# Designing a minibinder for a MarR family regulator

The site on this MarR family winged helix-turn-helix transcriptional regulator mixes leucine, isoleucine and aromatic side chains with acidic and basic ones, mostly on helices. A binder has to shield the nonpolar surface from water while leaving the charges paired or solvated. All structures and outcomes here are computed predictions, not measurements.

Target sequence: MSEGDVDLAVLFERIVRLQVDLFTAVDARLRRELDLLLIALLPMRVIAANPGCRVQEIADGLGISVGGASKSADRLERGGWVRRIDNPSDRRSSVLELTAEGERMVAAGSSIIRDELRTRAAPILGERDLARFAADIDRLLLRPEPAPRTPQAP

Starting binder, 65 residues: MKIEDYLDEEDLKIYKEAEKDPEDEKLFYYALRARFFLGEKVFKSLKEAYDTVKEAVEKGYLKLN

Structure prediction before any mutation:
Amino acid sequence: MSEGDVDLAVLFERIVRLQVDLFTAVDARLRRELDLLLIALLPMRVIAANPGCRVQEIADGLGISVGGASKSADRLERGGWVRRIDNPSDRRSSVLELTAEGERMVAAGSSIIRDELRTRAAPILGERDLARFAADIDRLLLRPEPAPRTPQAP
Amino acid sequence: MKIEDYLDEEDLKIYKEAEKDPEDEKLFYYALRARFFLGEKVFKSLKEAYDTVKEAVEKGYLKLN
């Protein structure tokens, strides 16, 4: 089948299924190997990647509500993986940092994520194809929202 | 870093019931992350998310590996 014959509705359905399968597999490995939830790891990864991170950056980075990000930060602080630090420049929000334990968990959890994706991709995609796939996903995520079209009545 | 340390009291009660059956436990973890990403506007509680996921699987709308 040529590339010009791609059914975009089917592609959409396949992307949805792939997301579910990948999240499930990664989460199961993190729980089994590290006693770590994916939903705990992802906010910590945002904190690790963003010096001066606050709750808003978690919300933006993961596409979740500020309330959800705030609750996540509270749980991580209670568990000893994240600490809050007053921000002298902005006393209305705390800066979040990983503890030493949080840093170790991010490193180990990130290695599991990379291994799971590489294991799934290696039999199918070469390094060039994988790099292109990643780049195309990044471009799609940065795409401006399309103009609204007239709704279709049922 | 056990799941029990992450969950609040209400969510832990749901987990303790779900973990008794491997299939329910899988649905619990799916519901937990679904609520995390979709937020409180879609699911007001983890119990609501969990019940919704169980119904979706039962009716064939969702299949977990």

Each trial edits the binder, starting from the best design so far, and is judged against that design.

## Helices 1 and 3 against the nonpolar surface

Trial 1, K2Y+Y6I+Y29K+N65S, is predicted to bind far worse. In the starting binder, K2 lies against target D35, Y6 against target L37, I39, A40 and R75, and Y29 against target R31 and L37, while N65 hydrogen-bonds to target D21. The variant cannot be placed reliably. Removing both rings from around target L37 is a plausible cause.

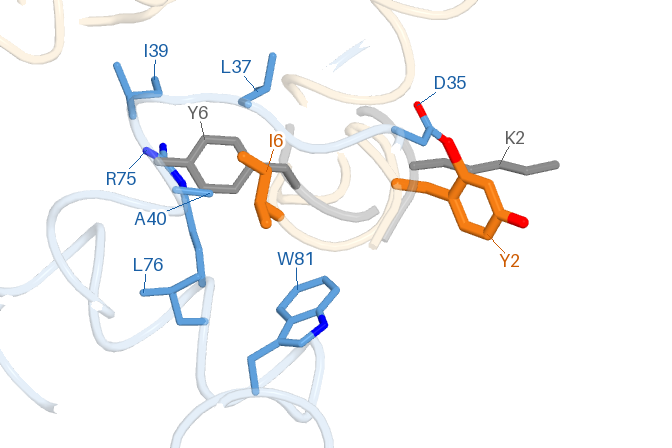
Y6I and K2Y near target D35, L37, I39 and R75, with old side chains gray, new ones orange and target residues blue. In every panel, a dashed line is a polar contact in that particular model; the text follows the consensus of the predictions, so the two can differ.

Trial 2, K2R+F36M+F37Y, is expected to reduce affinity. Binder R2 only grazes target D35, M36 trades target L62 for P43, and Y37 keeps its predecessor's partners, target F23 and I64. Flexible methionine may fit less snugly than phenylalanine, though binder R35 also comes close to the similarly charged target R75.

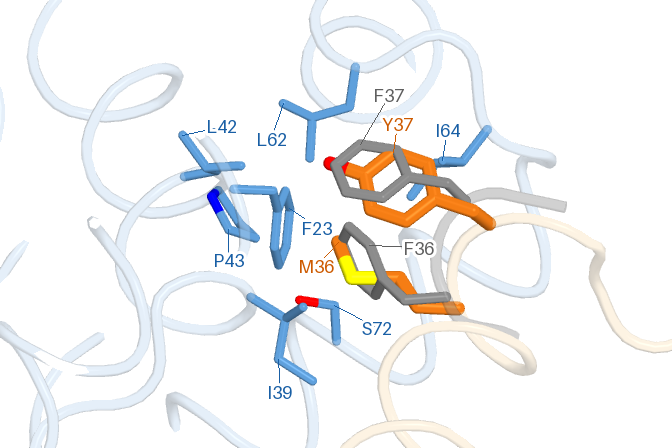
F36M and F37Y beside target F23, I39, P43, L62 and I64.

With Y29W+L32F in trial 3, predicted affinity decreases. Binder W29 still meets target R31 and L37, but F32 retains only target I39, losing L37. Binder R33 gains a salt bridge to target D27 and binder I3 gains packing, so the contacts do not readily explain the decline.

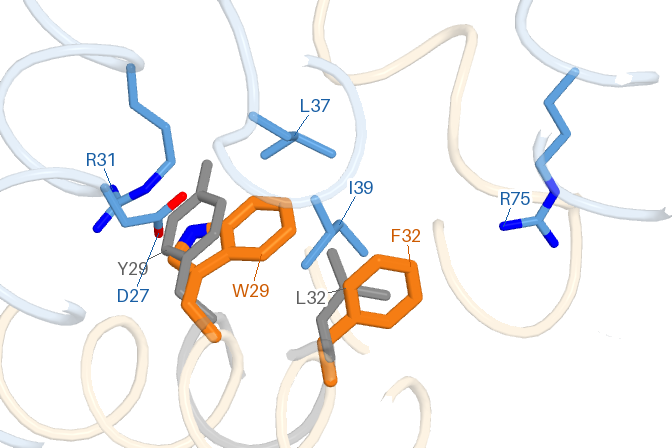
Y29W and L32F with target D27, R31, L37 and I39.

Trial 4, L7T+L32H+F36R, is predicted to weaken binding greatly, and yields no dependable pose. Binder L7 has no stable contact to lose, but L32 and F36 together cover target L37, I39, L62 and I64. Burying polar histidine and charged arginine against that hydrocarbon surface is probably costly.

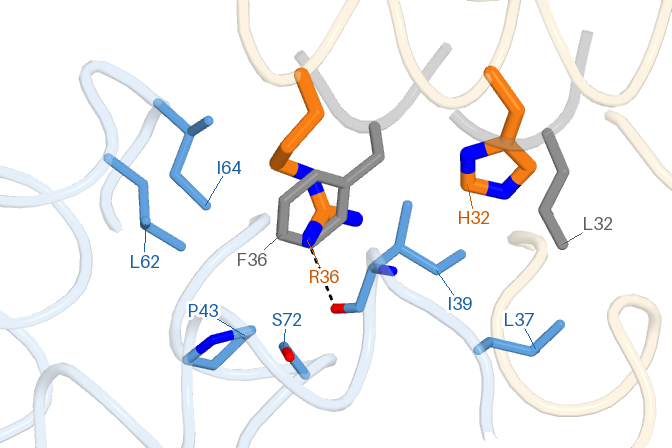
F36R and L32H near target L37, I39, L62 and I64.

## The charged rim and the neighboring hydrophobic patches

In trial 5, K2N+D11E+L64I, predicted affinity increases. Where binder D11 merely brushes target R75, the longer E11 forms a salt bridge. Binder N2 touches target D35 and W81 lightly, binder position 64 makes no lasting contact, and binder I3 gains packing against target R31 and D35. Glutamate's reach is a likely contributor, though it is not tested alone. All three edits are carried forward.

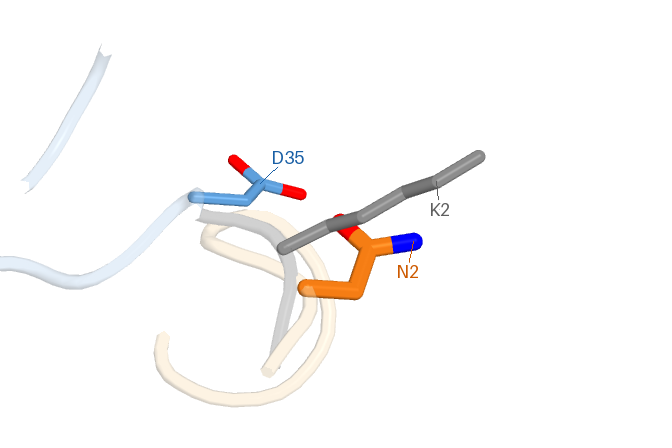
K2N beside target D35.

Trial 6, F36A alone, is expected to reduce affinity sharply. The binder's phenyl ring spans target I39, L62 and I64, whereas alanine reaches only I39. The loss belongs to this position, presumably because a methyl group leaves much of the patch uncovered.

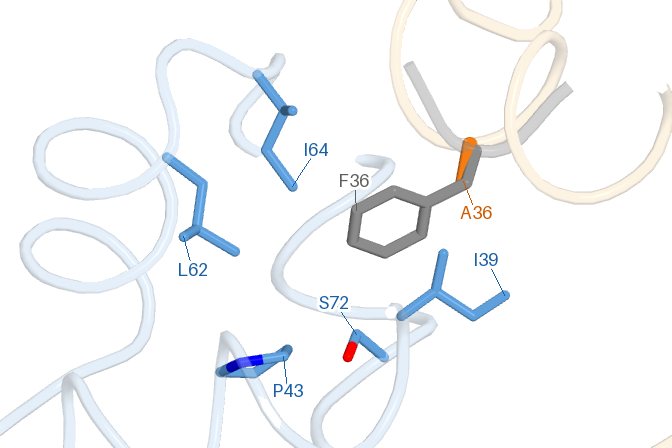
F36A facing target I39, P43, L62 and I64.

Predicted binding after Y6M+F36W+E40F, trial 7, is much weaker, and no reliable pose emerges. The edits remove the binder's Y6 ring from target L37, I39, A40, R75 and L76, enlarge its ring at 36, and eliminate its E40 salt bridge to target K71. Any of these could be responsible.

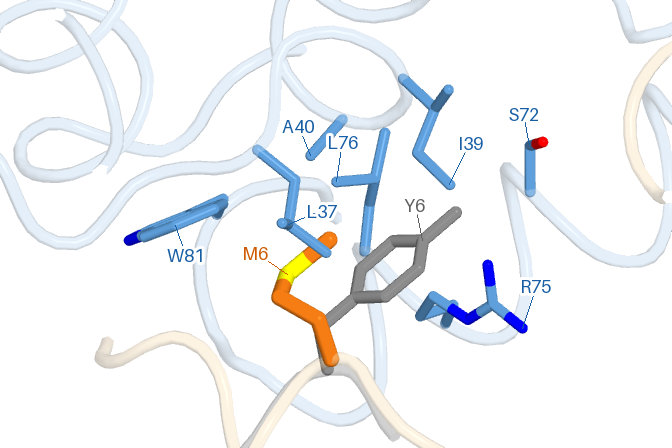
Y6M among target L37, I39, A40, R75 and L76.

Trial 8, I3L, leaves predicted affinity about the same. Binder I3 packs against target R31, D35 and L37 and shares a backbone-to-backbone hydrogen bond with D35; leucine keeps only the L37 contact. The bridge from binder E40 to target K71 also disappears, suggesting that these lost interactions are dispensable here. Isoleucine stays.

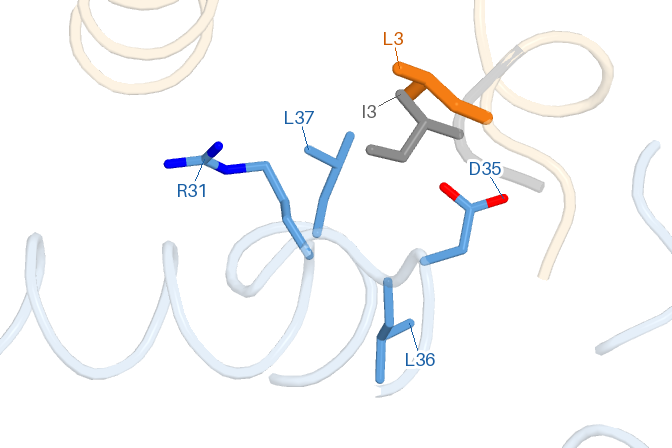
I3L next to target R31, D35, L36 and L37.

## Around target F23 and the binder's N-terminal region

Trial 9, R33Y, is predicted to strengthen binding. Arginine lies against target F23 and hydrogen-bonds to T24. Tyrosine keeps the F23 contact, and both packs against and hydrogen-bonds to target Q19. Binder Y30 also settles onto target V20 and F23, although binder L32 and F37 lose target L37 and F23, respectively. A ring with a polar tip seems to suit this mixed surface, and the edit is kept.

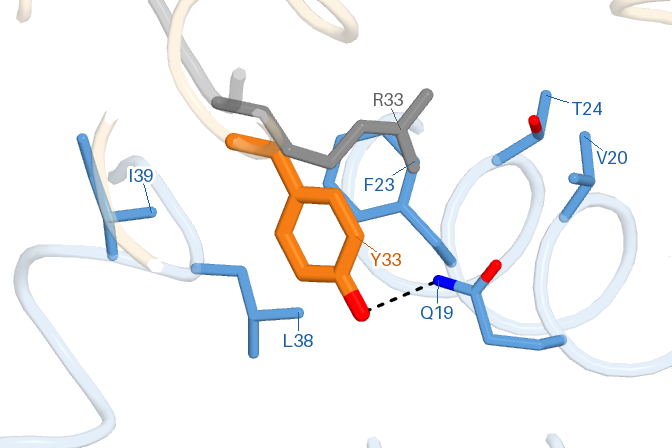
R33Y with target Q19, V20, F23 and T24.

Trial 10, M1R+L46F, is expected to enhance affinity. Binder M1 rests on target G79 and W81, whereas R1 only skims target D35; position 46, in binder helix 4, has no steady contact in either form. The benefit may be indirect, since binder N2 gains a backbone hydrogen bond to target D35 and binder L32 regains target L37. Both edits join the best design so far.

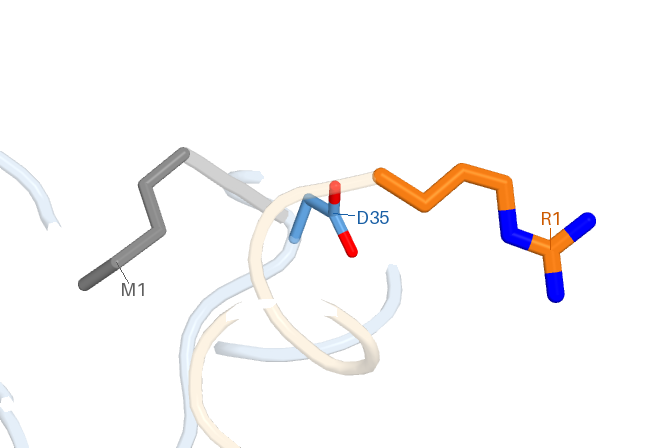
M1R near target D35, with the old binder laid onto the new pose.

With Y15K in trial 11, predicted binding is essentially unchanged. Neither side chain at this helix 2 position engages the target consistently, and a new backbone hydrogen bond between binder I3 and target D35 brings no evident benefit. The edit is not kept.

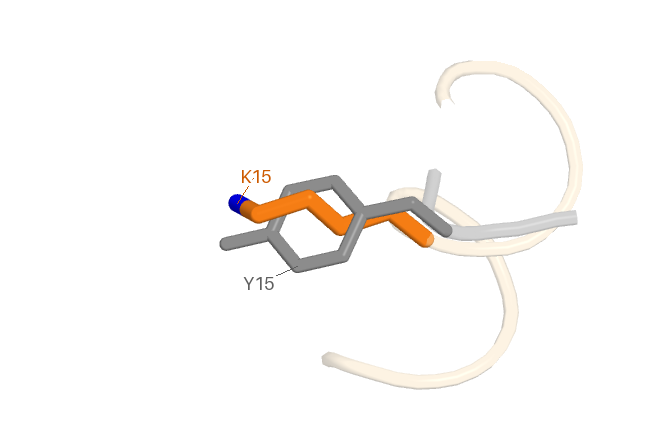
Y15K, with no target residue close enough to be drawn.

## The basic patch and the face of helix 3

Trial 12, L7R+D8W+F37M, is predicted to bind much worse, and its placement is uncertain. Binder D8 normally forms salt bridges with target K71 and R75. Removing that acid while adding arginine at binder position 7, close to target R75 and R78, plausibly turns attraction into repulsion. Taking the binder's F37 ring off target L42 and I64 may add to the cost.

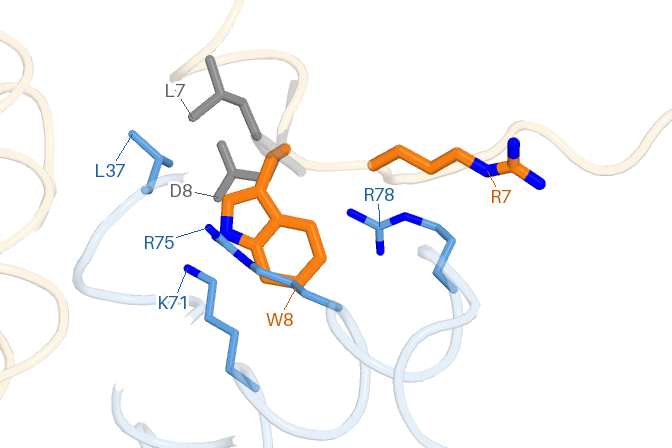
D8W and L7R near target L37, K71, R75 and R78, with the variant laid onto the earlier design's pose.

For N2T+F36V+F37Y in trial 13, predicted affinity decreases steeply. Binder V36 holds target I39 and I64 but no longer reaches P43 or L62, and binder Y37 loses target L42. Binder T2 gives up the backbone hydrogen bond to target D35 and the packing against target W81. Thinner nonpolar coverage echoes F36A, though the edits cannot be separated.

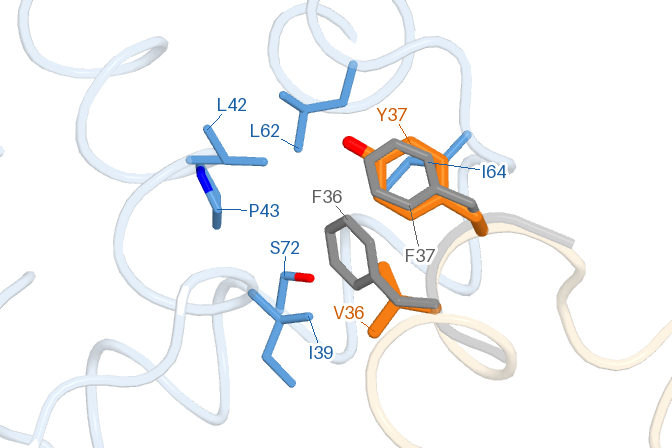
F36V and F37Y facing target I39, L42, P43, L62 and I64.

Trial 14, D5S+Y29F+R35W+V42A, gives stronger predicted binding. Binder R35 sits near target K71, so neutral tryptophan may relieve repulsion despite making only glancing contact. Binder S5 preserves the backbone hydrogen bond to target R78, F29 still packs against target R31 and L37, and binder position 42 remains without a steady partner. Nearby, binder F37 gains target L62, and binder L32 shifts from target L37 to I39. All four edits are carried forward, with their individual contributions unknown.

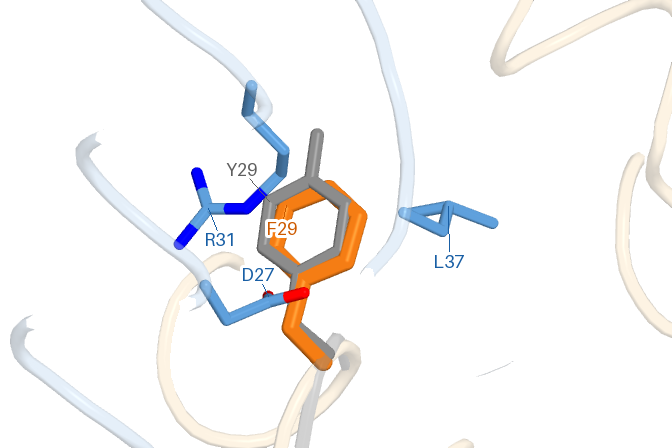
Y29F beside target D27, R31 and L37.

Trial 15, F29I+Y30F+F36L, is predicted to weaken binding substantially. Binder I29 exchanges target L37 for F23, binder F30 loses the tyrosine's hold on target V20 and F23, and binder L36 leaves target P43, L62 and I64, touching I39 and R75. The hydrogen bond from binder Y33 to target Q19 also goes, suggesting that helix 3 sits less well overall.

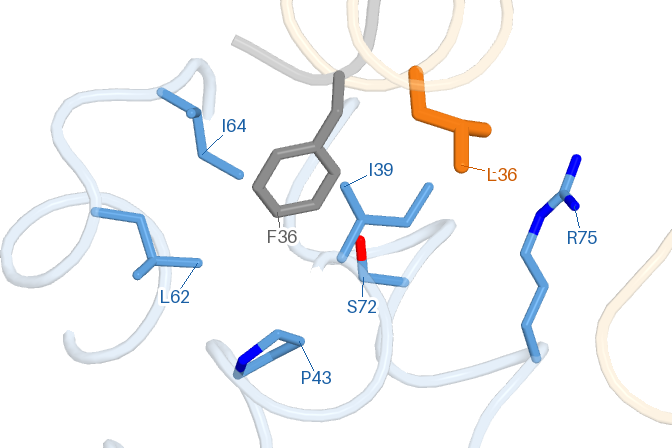
F36L with target I39, P43, L62, I64 and R75.

In trial 16, I3P+F36L, predicted binding is far weaker. Binder L36 keeps target I39 and I64 but misses P43 and L62. Binder P3 loses target R31, and binder N2 loses target W81. Leucine probably underfills the patch, although proline may also disturb helix 1.

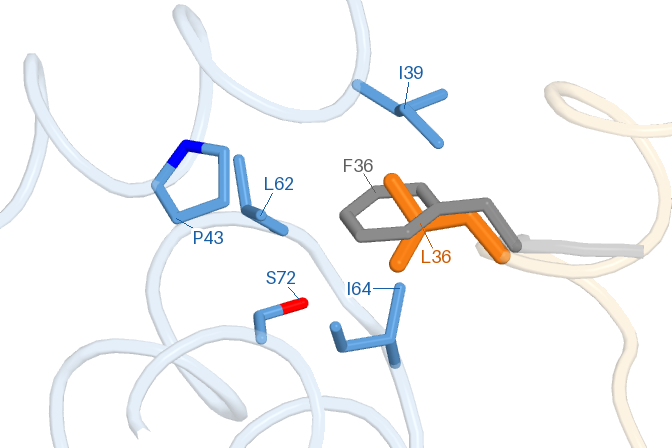
F36L against target I39, P43, L62 and I64.

## The whole interface

The best design overall comes from trial 14 and carries M1R+K2N+D5S+D11E+Y29F+R33Y+R35W+V42A+L46F+L64I. It is predicted to bind far better than the start, with a confidently modelled interface.

Final sequence: RNIESYLDEEELKIYKEAEKDPEDEKLFFYALYAWFFLGEKAFKSFKEAYDTVKEAVEKGYLKIN

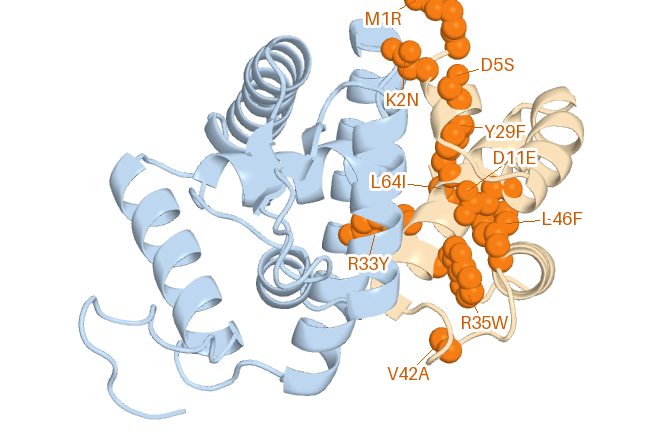
The final complex, with the target pale blue, the binder pale orange and side chains that differ from the start as orange spheres.

The predictions favor an aromatic face on binder helix 3. The clearest evidence supports phenylalanine at 36, covering target I39, P43, L62 and I64, and tyrosine at 33, meeting target Q19 and F23. Binder F29, Y30, L32 and F37 extend that face. On helix 1, binder Y6 spans target L37, I39 and W81, while position 3 accepts isoleucine or leucine.

Opposite target K71 and R75, the predictions favor acids at binder positions 8 and 11 and a neutral residue at 35, though this rests on combined edits. They argue against adding positive charge there, placing polar groups on the hydrophobic patch, or removing the ring at binder position 6. Above all, they favor retaining binder F36: every variant that replaces it, alone or alongside other edits, has lower predicted affinity.